The target is small ribosomal subunit protein bS6, from the FCB group of bacteria.

Target sequence: MRTYETVLIWNSSLSEAELKAETGKVQQIVTDGDAELLGLDDWGRRQLAYPISKENEGVYHIVHWKGKTSVKDAIDKMLRINENCLRHLTLRQDRNTRMGSSNKPQAAQAGE

Starting antibody Fv, with VH and VL each numbered sequentially: VH: QVQLQESGPGLVAPSQSLSITCTVSGFEDDGYEYNWVRQPPGKGLEWLGMIADDGNTYYNSALKSRLSISKDNSKSQVFLKMNSLHTDDTARYYCARGTFIIFIYWGQGTTLTVSS VL: DIVLTQSPASLSASVGETVTITCRASGNIDGFLAWYQQKQGKSPQLLVYSARFLMDGVPSRFSGSGSGTQYSLKINSLQPEDFGSYYCQHYYDPGFTFGGGTKLEIK

Structure prediction before any mutation:
């Protein structure tokens, strides 16, 4: 069992409900894979460093979860074919995620 | 497992052009960027440029007039070309694959020496 | 292009010590900062992304922090395998420059 972070950049044209549904697909894979959902950071709408699919902005969500590599593989497989996902990256985290820092109104700016 | 391997001429005379090839096993283009980074002997890392999955290129502004990056998806290769070489271009040249522009997979690098 | 200034350029420390390396950006990079480790004769490896998140396999004695224009990498209780060079890189806008590097040497 490993702690993971899945960084998601969603198409900025999605509504709040659509964003929740898209990130919910990732969370569902975690819960279906006998894994533990640790939290969600919403970094909000941000400028992209370069345009992706003609989009200059994206919506950043970070899903924190703990599980097996098979769950990571399932998440990556689903996101690879998801047209609303501009970018994704699932990374293993050595330390426990600091879920408390994600309750701020805006993206994290300084050391918690 | 992704592996990147750079290959180039090793030794080139000043004013000539450089061409380096990055061959990528397990090549994937969709959602990934391919980057070139160099490191002169005993010095730090310098980002040269990248090619995004849509084929658009972005370059280090100080070098952009001399650089060209391209790729061939059918051959699983990424190319760096640099014109008008100087002895200061002597360095190890790396290719790297990333997403979110952070470089997760690096090649071993290939050394270029520019000497007359 | 945004310029990253790393401090110090070189650092001598003993095993078991705690060290901090800083990276200052010439403009706001909004937490879009990565840290790389490069051991002698090896390719660089990503340690930290988004200023504070560790890559898979990176020991918890490493921590990143910062926001805006000021960022730090801290290494608690140095181990022999931690000696090498460290680079910051921003990815806020095109020009994805590296800092000048910090060489961490055993004392």
């Amino acid at each position: 069992m490993r702690t993971y972070e899945t960084v998601l950049i969603w198409n900025s044209s999605l509504s709040e409900a659509e964003l929740k549904a898209e990130t919910g697909k990732v969370q569902q894979i975690v819960t279906d894979g006998d894994a533990e959902l640790l939290g969600l950071d919403d970094w909000g709408r941000r400028q992209l460093a370069y345009p992706i699919s003609k989009e200059n902005e994206g919506v950043y969500h970070i899903v924190h979860w703990k599980g097996k590599t098979s769950v990571k593989d399932a998440i990556d497989k689903m996101l690879r074919i998801n047209e609303n996902c501009l970018r994704h990256l699932t990374l293993r985290q050595d330390r426990n995620t600091r879920m408390g820092s994600s309750n701020k109104p805006q993206a994290a700016q300084a050391g918690e | 497992q992704v592996q990147l391997q750079e290959s180039g001429p090793g030794l080139v005379a000043p004013s000539q052009s450089l061409s380096i090839t990055c061959t990528v096993s397990g090549f994937e283009d969709d959602g990934y960027e391919y980057n070139w980074v160099r490191q002169p002997p005993g010095k730090g890392l310098e980002w040269l440029g990248m090619i995004a999955d849509d084929g658009n290129t972005y370059y280090n502004s100080a070098l952009k007039s001399r650089l060209s990056i391209s790729k061939d998806n059918s051959k699983s290769q990424v190319f760096l070309k640099m014109n008008s070489l100087h002895t200061d271009d002597t360095a190890r040249y790396y290719c790297a694959r990333g997403t979110f522009i952070i470089f997760i997979y690096w090649g071993q690098g290939t050394t270029l020496t520019v000497s007359s | 292009d945004i310029v990253l200034t790393q401090s110090p350029a070189s650092l001598s420390a003993s095993v078991g010590e705690t060290v901090t390396i800083t990276c200052r950006a010439s403009g706001n990079i909004d937490g879009f900062l990565a840290w790389y480790q490069q051991k002698q004769g090896k390719s660089p490896q990503l340690l930290v992304y988004s200023a504070r998140f560790l890559m898979d396999g990176v020991p918890s004695r490493f921590s990143g922090s910062g926001s805006g224009t000021q960022y730090s990498l801290k290494i608690n209780s140095l181990q022999p395998e931690d000696f090498g060079s460290y680079y910051c890189q921003h990815y806020y806008d095109p020009g994805f420059t590296f800092g000048g590097g910090t060489k961490l040497e055993i004392k």

All structures and outcomes here are computational predictions, and none has been tested in the lab.

What does VH I101N do to a CDR-H3 residue that rests against target Y50? Computed binding goes down, so the starting design remains the template, the best design so far and the base for the next candidate. Asparagine still meets target Y50, but the pose shifts: VL P94 gains contact with target A49, while VH D53 loses its salt bridge to target R87. The cost may lie in that wider rearrangement.

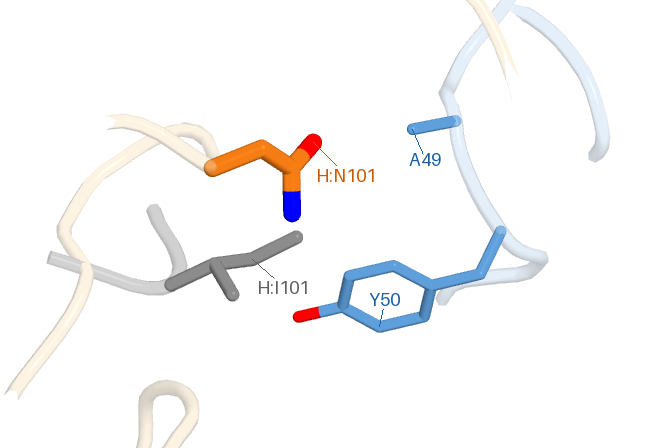
VH I101N near target A49 and Y50, with the old side chain in gray, the new one in orange and target residues in blue. The close-ups each come from a single predicted structure, whose polar contacts are dashed; some don't hold up in repeat predictions, and the text doesn't count them.

How about VL D93A, which removes a CDR-L3 charge that only grazes target A49? Computed binding holds steady, and the template stays. Alanine is just as peripheral. The pose shifts, separating VL F53 from target E5 and again breaking the bridge from VH D53 to target R87, so losing that bridge is not always costly.

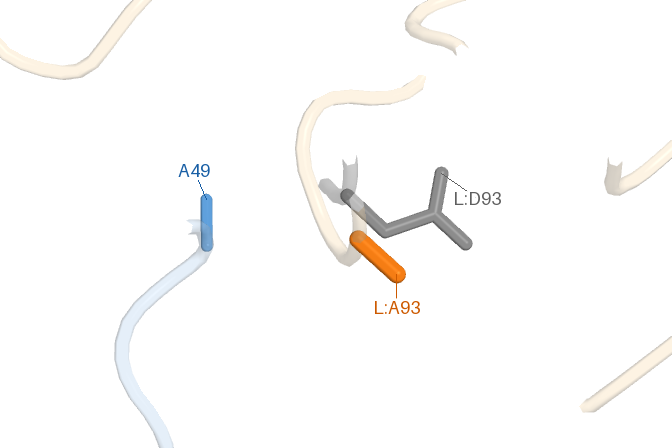
VL D93A beside target A49.

What happens when VH G31H joins VL L54R, D56G and D93N? VL D56 forms a salt bridge with target R92, while the others only brush the target: VH G31 at R87, VL L54 around Q93, and VL D93 at A49. There is little change in computed binding, and none is kept. The R92 bridge disappears, but in the shifted pose VH D30 pairs with target R80, which may compensate.

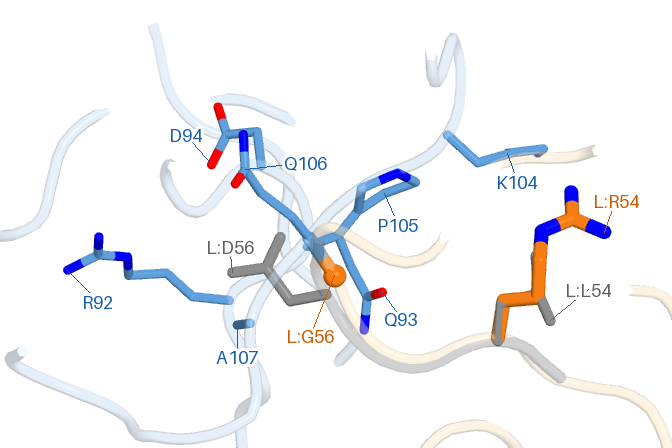
VL D56G and L54R near target R92, Q93 and D94, with the old binder laid onto the new pose.

What comes of VH E28Q with VL F53R and P94V? VH E28 has no stable contact, VL F53 in CDR-L2 lies against target E5 and W43, and VL P94 skims target A49. Computed binding goes up, and this candidate becomes the template.

VL R53 forms salt bridges with target E5 and D41, an acidic pair that plausibly suits arginine better than phenylalanine. VL V94 touches target Y50 and makes a backbone-to-backbone hydrogen bond with target A49, perhaps helped by the amide hydrogen that proline lacks. The pose also shifts, and VH Y32 hydrogen bonds to the backbone of target H88. No single substitution can be given the credit.

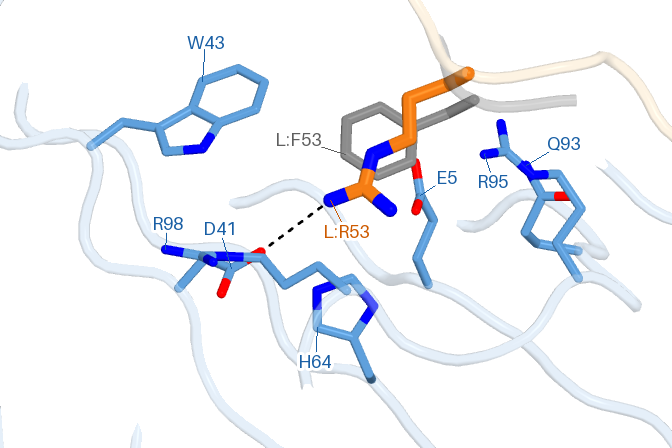
VL F53R with target E5, D41 and W43.

How does the new template respond to VH A52S and I104L plus VL D30I and L54V? VH A52 and I104 lightly touch target Y50 and L91, respectively. VL D30 forms a salt bridge with target R46, and VL L54 contacts target R95 while its backbone hydrogen bonds to target Q93. The set sends computed binding down and is dropped. VH S52 sits closer against target Y50, but VH L104 and VL V54 lose steady contact, and VL I30 cannot pair with target R46. The lost polar interactions are a likely cause.

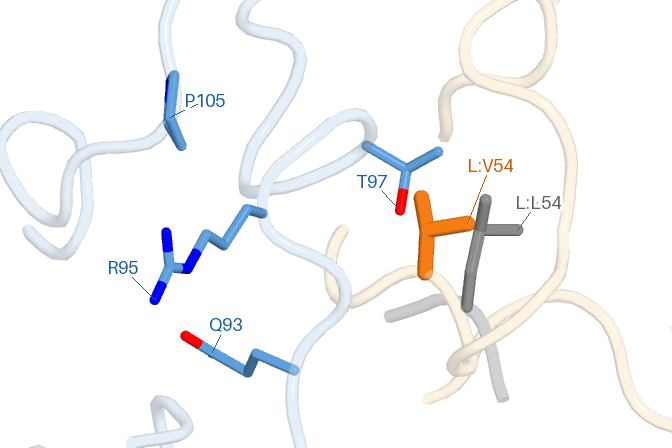
VL L54V near target Q93 and R95.

What if VH A52P, F100I and I101S are combined with VL D93A? In CDR-H3, VH F100 sits against target I9, Y50, I52 and R87, and VH I101 against target Y50. VH A52 and VL D93 make only glancing contacts. Computed binding goes up sharply, and all four enter the template.

In a shifted pose, VH P52 settles against target Y50 as VH S101 largely withdraws from it. VH I100 lies on target V7, R87 and L89, and VH Y32 lets go of target R87 and H88. Branched isoleucine may fit the aliphatic strand surface well, while proline offers the tyrosine a rigid, nonpolar neighbor. VL D93A was neutral alone, which points to the VH substitutions without separating them.

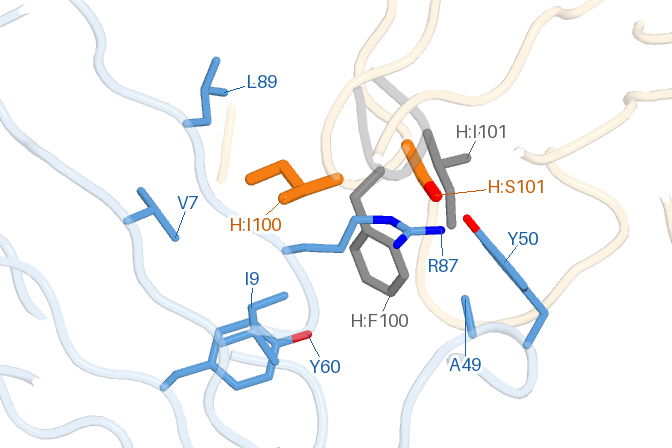
VH F100I and I101S among target V7, Y50, R87 and L89.

Where do VH I100V, VL N28S and VL Y49L lead? VH I100 covers target V7, R87 and L89, and VL N28 has no steady partner. The framework residue VL Y49 leans on target L91 and hydrogen bonds to target E5 and Q93. Computed binding goes down steeply, leaving the template as it was. VH V100 contacts target I9 instead, VL L49 hardly reaches target L91, and VL S28 stays clear. Shrinking two interface side chains probably leaves the strands poorly covered, on top of the lost hydrogen bonds.

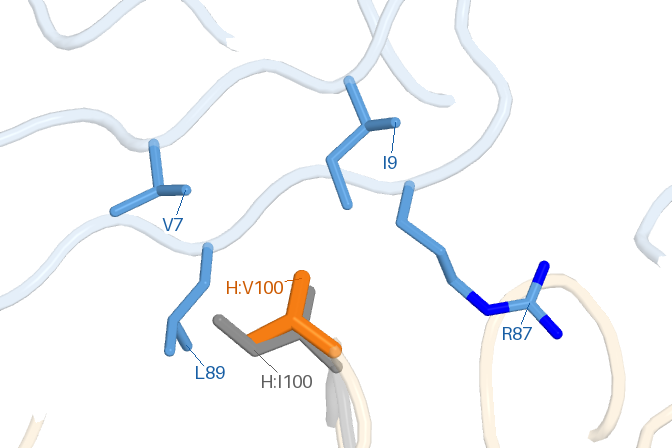
VH I100V with target V7, I9, R87 and L89.

And VL Y49W alone, replacing that same tyrosine at target E5, L91 and Q93? Up goes computed binding, and the substitution is carried forward. Tryptophan gives up the hydrogen bonds but spreads across target V7, W43 and L91. Here the gain belongs to one substitution, and it suggests that covering this hydrophobic patch is worth more than the tyrosine's polar contacts.

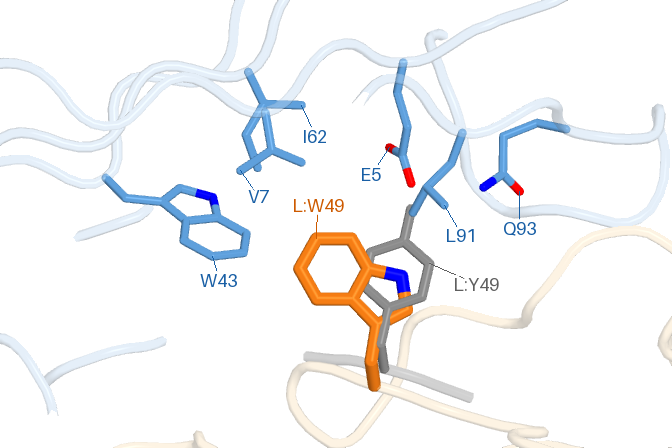
VL Y49W with target E5, V7, W43 and L91.

Does VH I104L matter, now that this CDR-H3 isoleucine rests on target L89? Computed binding stays about level, and the template keeps isoleucine. Leucine makes the same contact, although the backbone hydrogen bond from VH T99 to target R87 is lost. Either aliphatic shape seems to serve.

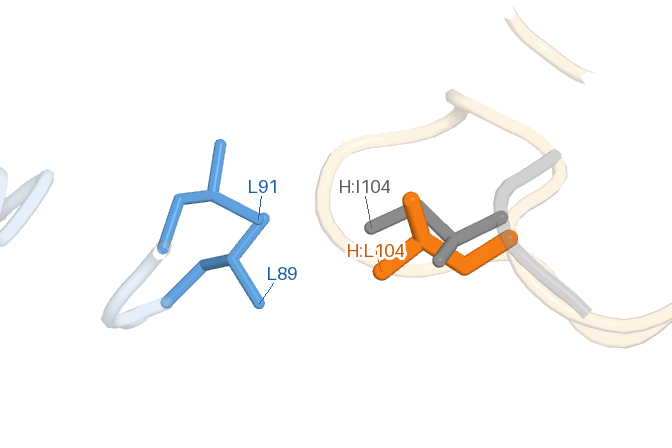
VH I104L beside target L89 and L91.

What is the effect of VH M50W, T99N, I100L and I102L together? VH M50 touches target Y50, the VH T99 backbone bonds to target R87, and VH I100 lies on target L89, which VH I102 just reaches. Computed binding goes far down, and the candidate is set aside. It cannot be placed reliably on the target, so contacts offer no explanation. Tryptophan crowding target Y50 is one possibility.

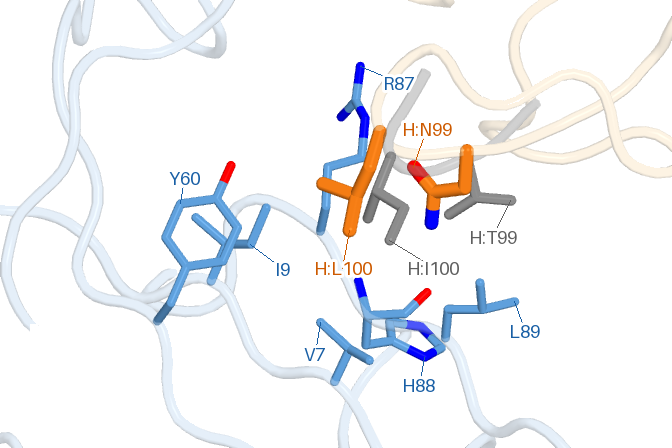
VH I100L and T99N near target R87 and L89, with the candidate laid onto the template's pose.

How does VH I100F fare alongside VL D30F and S50G? The outgoing residues contact target L89, R46 and W43, in that order. The result is a step down in computed binding, and the template stands. VH F100 touches a broad stretch of target V7, I9 and R87 through L89, but VL F30 forfeits the salt bridge to target R46 and VL G50 loses target W43. Those losses may outweigh the wider contact, though the phenylalanine in VH could itself be a poorer fit.

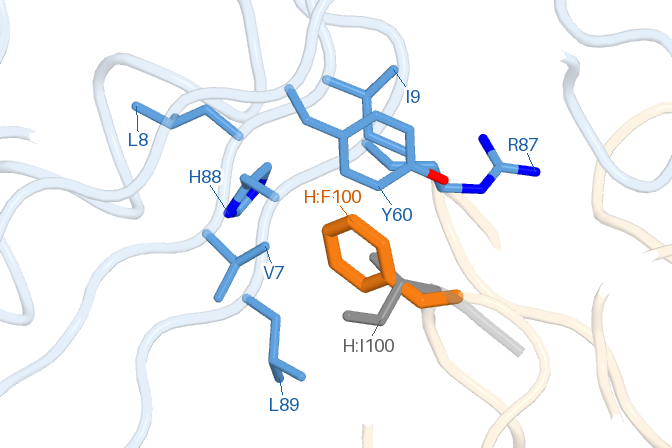
VH I100F among target V7, I9, R87, H88 and L89.

What about VH D53V, D54G, Y58F and I100R? In CDR-H2, VH D53 pairs with target R87, VH D54 grazes target P51, and VH Y58 flanks target Y50, while VH I100 in CDR-H3 sits on target L89. Computed binding goes down by a wide margin, and nothing is kept. The pose is too uncertain to read. Chemically, it seems unfavorable to put arginine on a nonpolar patch near target R87 while removing that residue's acidic partner.

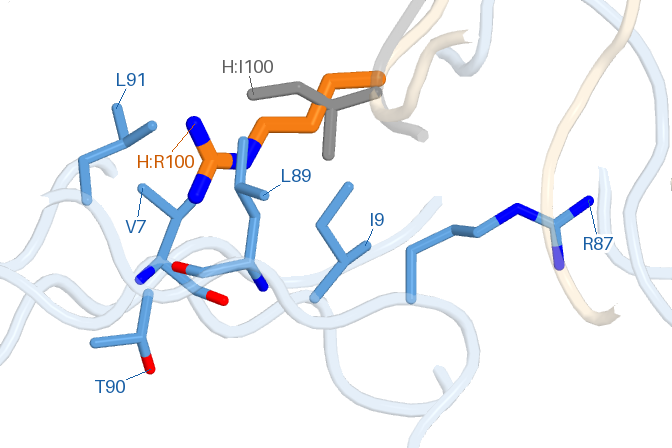
VH I100R near target V7, R87 and L89, with the candidate laid onto the template's pose.

What follows from VH D53N and I104S with VL R52P and D56G? VH D53 and I104 engage target R87 and L89, and VL R52 brushes target K104. VL D56 bridges to target R92, touches Q93 and bonds to the backbone of D94, close to that residue's like charge. This takes computed binding down, so the template is unchanged. Both salt bridges and the VH I104 contact vanish, and a new backbone hydrogen bond from VH G31 to target R87 apparently cannot make up for them. VL D56G appeared earlier in a neutral candidate, so it may not be the main cause.

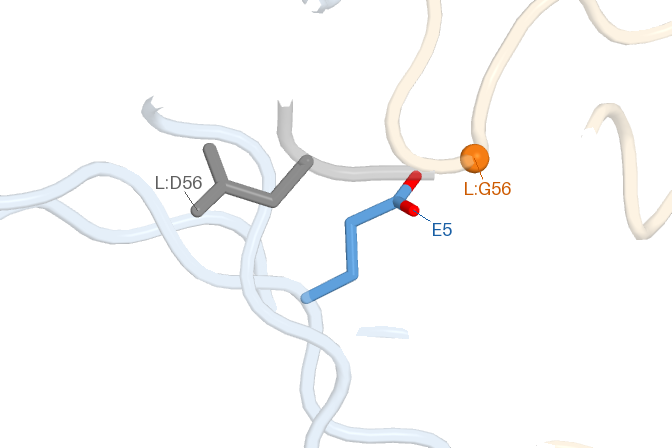
VL D56G with target E5, the old binder laid onto the new pose.

Do VH D29Y and G31H in CDR-H1, together with VL G95P, make a difference? Of the old residues, only VH G31 reaches the target, faintly, at R87. Computed binding is essentially unmoved, and the template stays. VH Y29 now lies against target D76, K77 and R80, VH H31 against target R87, and VL V94 against target Y50, while VL P95 has no steady contact. The added contacts do not explain the flat result.

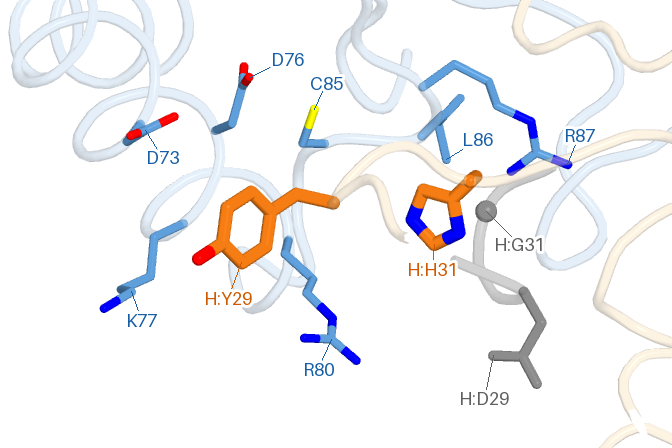
VH D29Y and G31H near target D76, K77, R80 and R87, with the old binder laid onto the new pose.

What does VL G31I do at a CDR-L1 position with no stable target contact? It leaves computed binding about where it was and is not adopted. Isoleucine reaches target W43, and VL V94 gains contact with target Y50. VL W49, S50 and R53 already surround target W43, so another neighbor may add little.

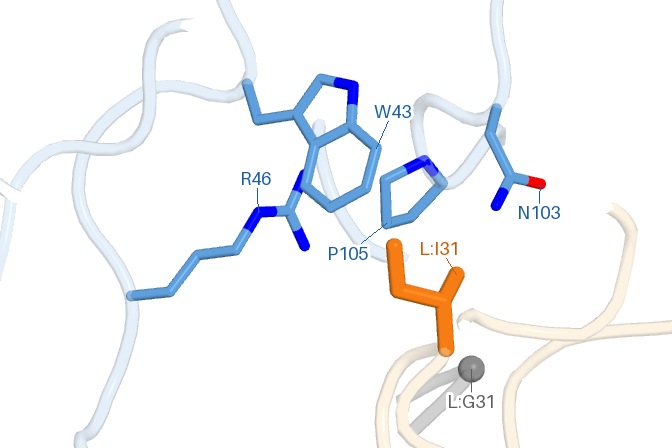
VL G31I near target W43 and R46.

The best design overall carries VH E28Q, A52P, F100I and I101S with VL Y49W, F53R, D93A and P94V. Its computed binding is far above that of the start, and its interface is predicted with confidence.

Final sequence: VH: QVQLQESGPGLVAPSQSLSITCTVSGFQDDGYEYNWVRQPPGKGLEWLGMIPDDGNTYYNSALKSRLSISKDNSKSQVFLKMNSLHTDDTARYYCARGTISIFIYWGQGTTLTVSS VL: DIVLTQSPASLSASVGETVTITCRASGNIDGFLAWYQQKQGKSPQLLVWSARRLMDGVPSRFSGSGSGTQYSLKINSLQPEDFGSYYCQHYYAVGFTFGGGTKLEIK

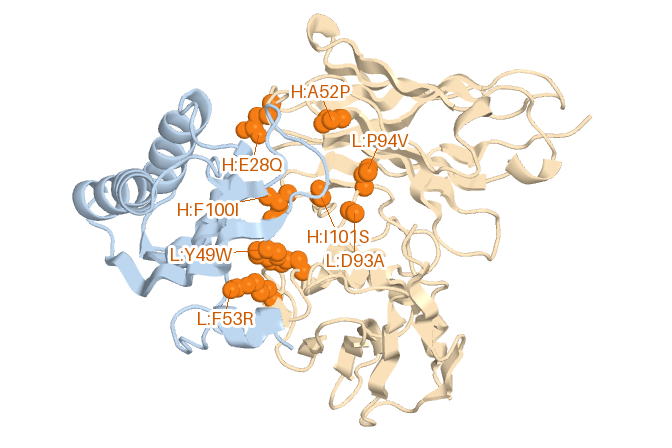
The final complex, with the target in pale blue, the binder in pale orange and side chains that differ from the start as orange spheres.

For this target, the predictions favor hydrophobic cover over the strand residues V7, W43, L89 and L91. Tryptophan at VL 49 has the clearest support, with VL S50 and M55 alongside. Isoleucine or leucine serves at VH 104. Isoleucine looks preferred at VH 100, though every alternative came with other substitutions. In the target's loop, Y50 is enclosed by VH E33, M50, P52 and Y58, and A49 is held by VL F96 and the backbone of VL V94.

Around that core, the predictions favor complementary charges: arginine at VL 53 for target E5 and D41, and aspartates at VL 30 for target R46 and, less certainly, at VH 53 and VL 56 for target R87 and R92. Extra bulk at the rim brings no clear predicted gain. The combinations to avoid are those that shrink VL 49 and VH 100 together, rework VH 100 along with VH 50 or 58, or strip salt bridges along with nonpolar contacts.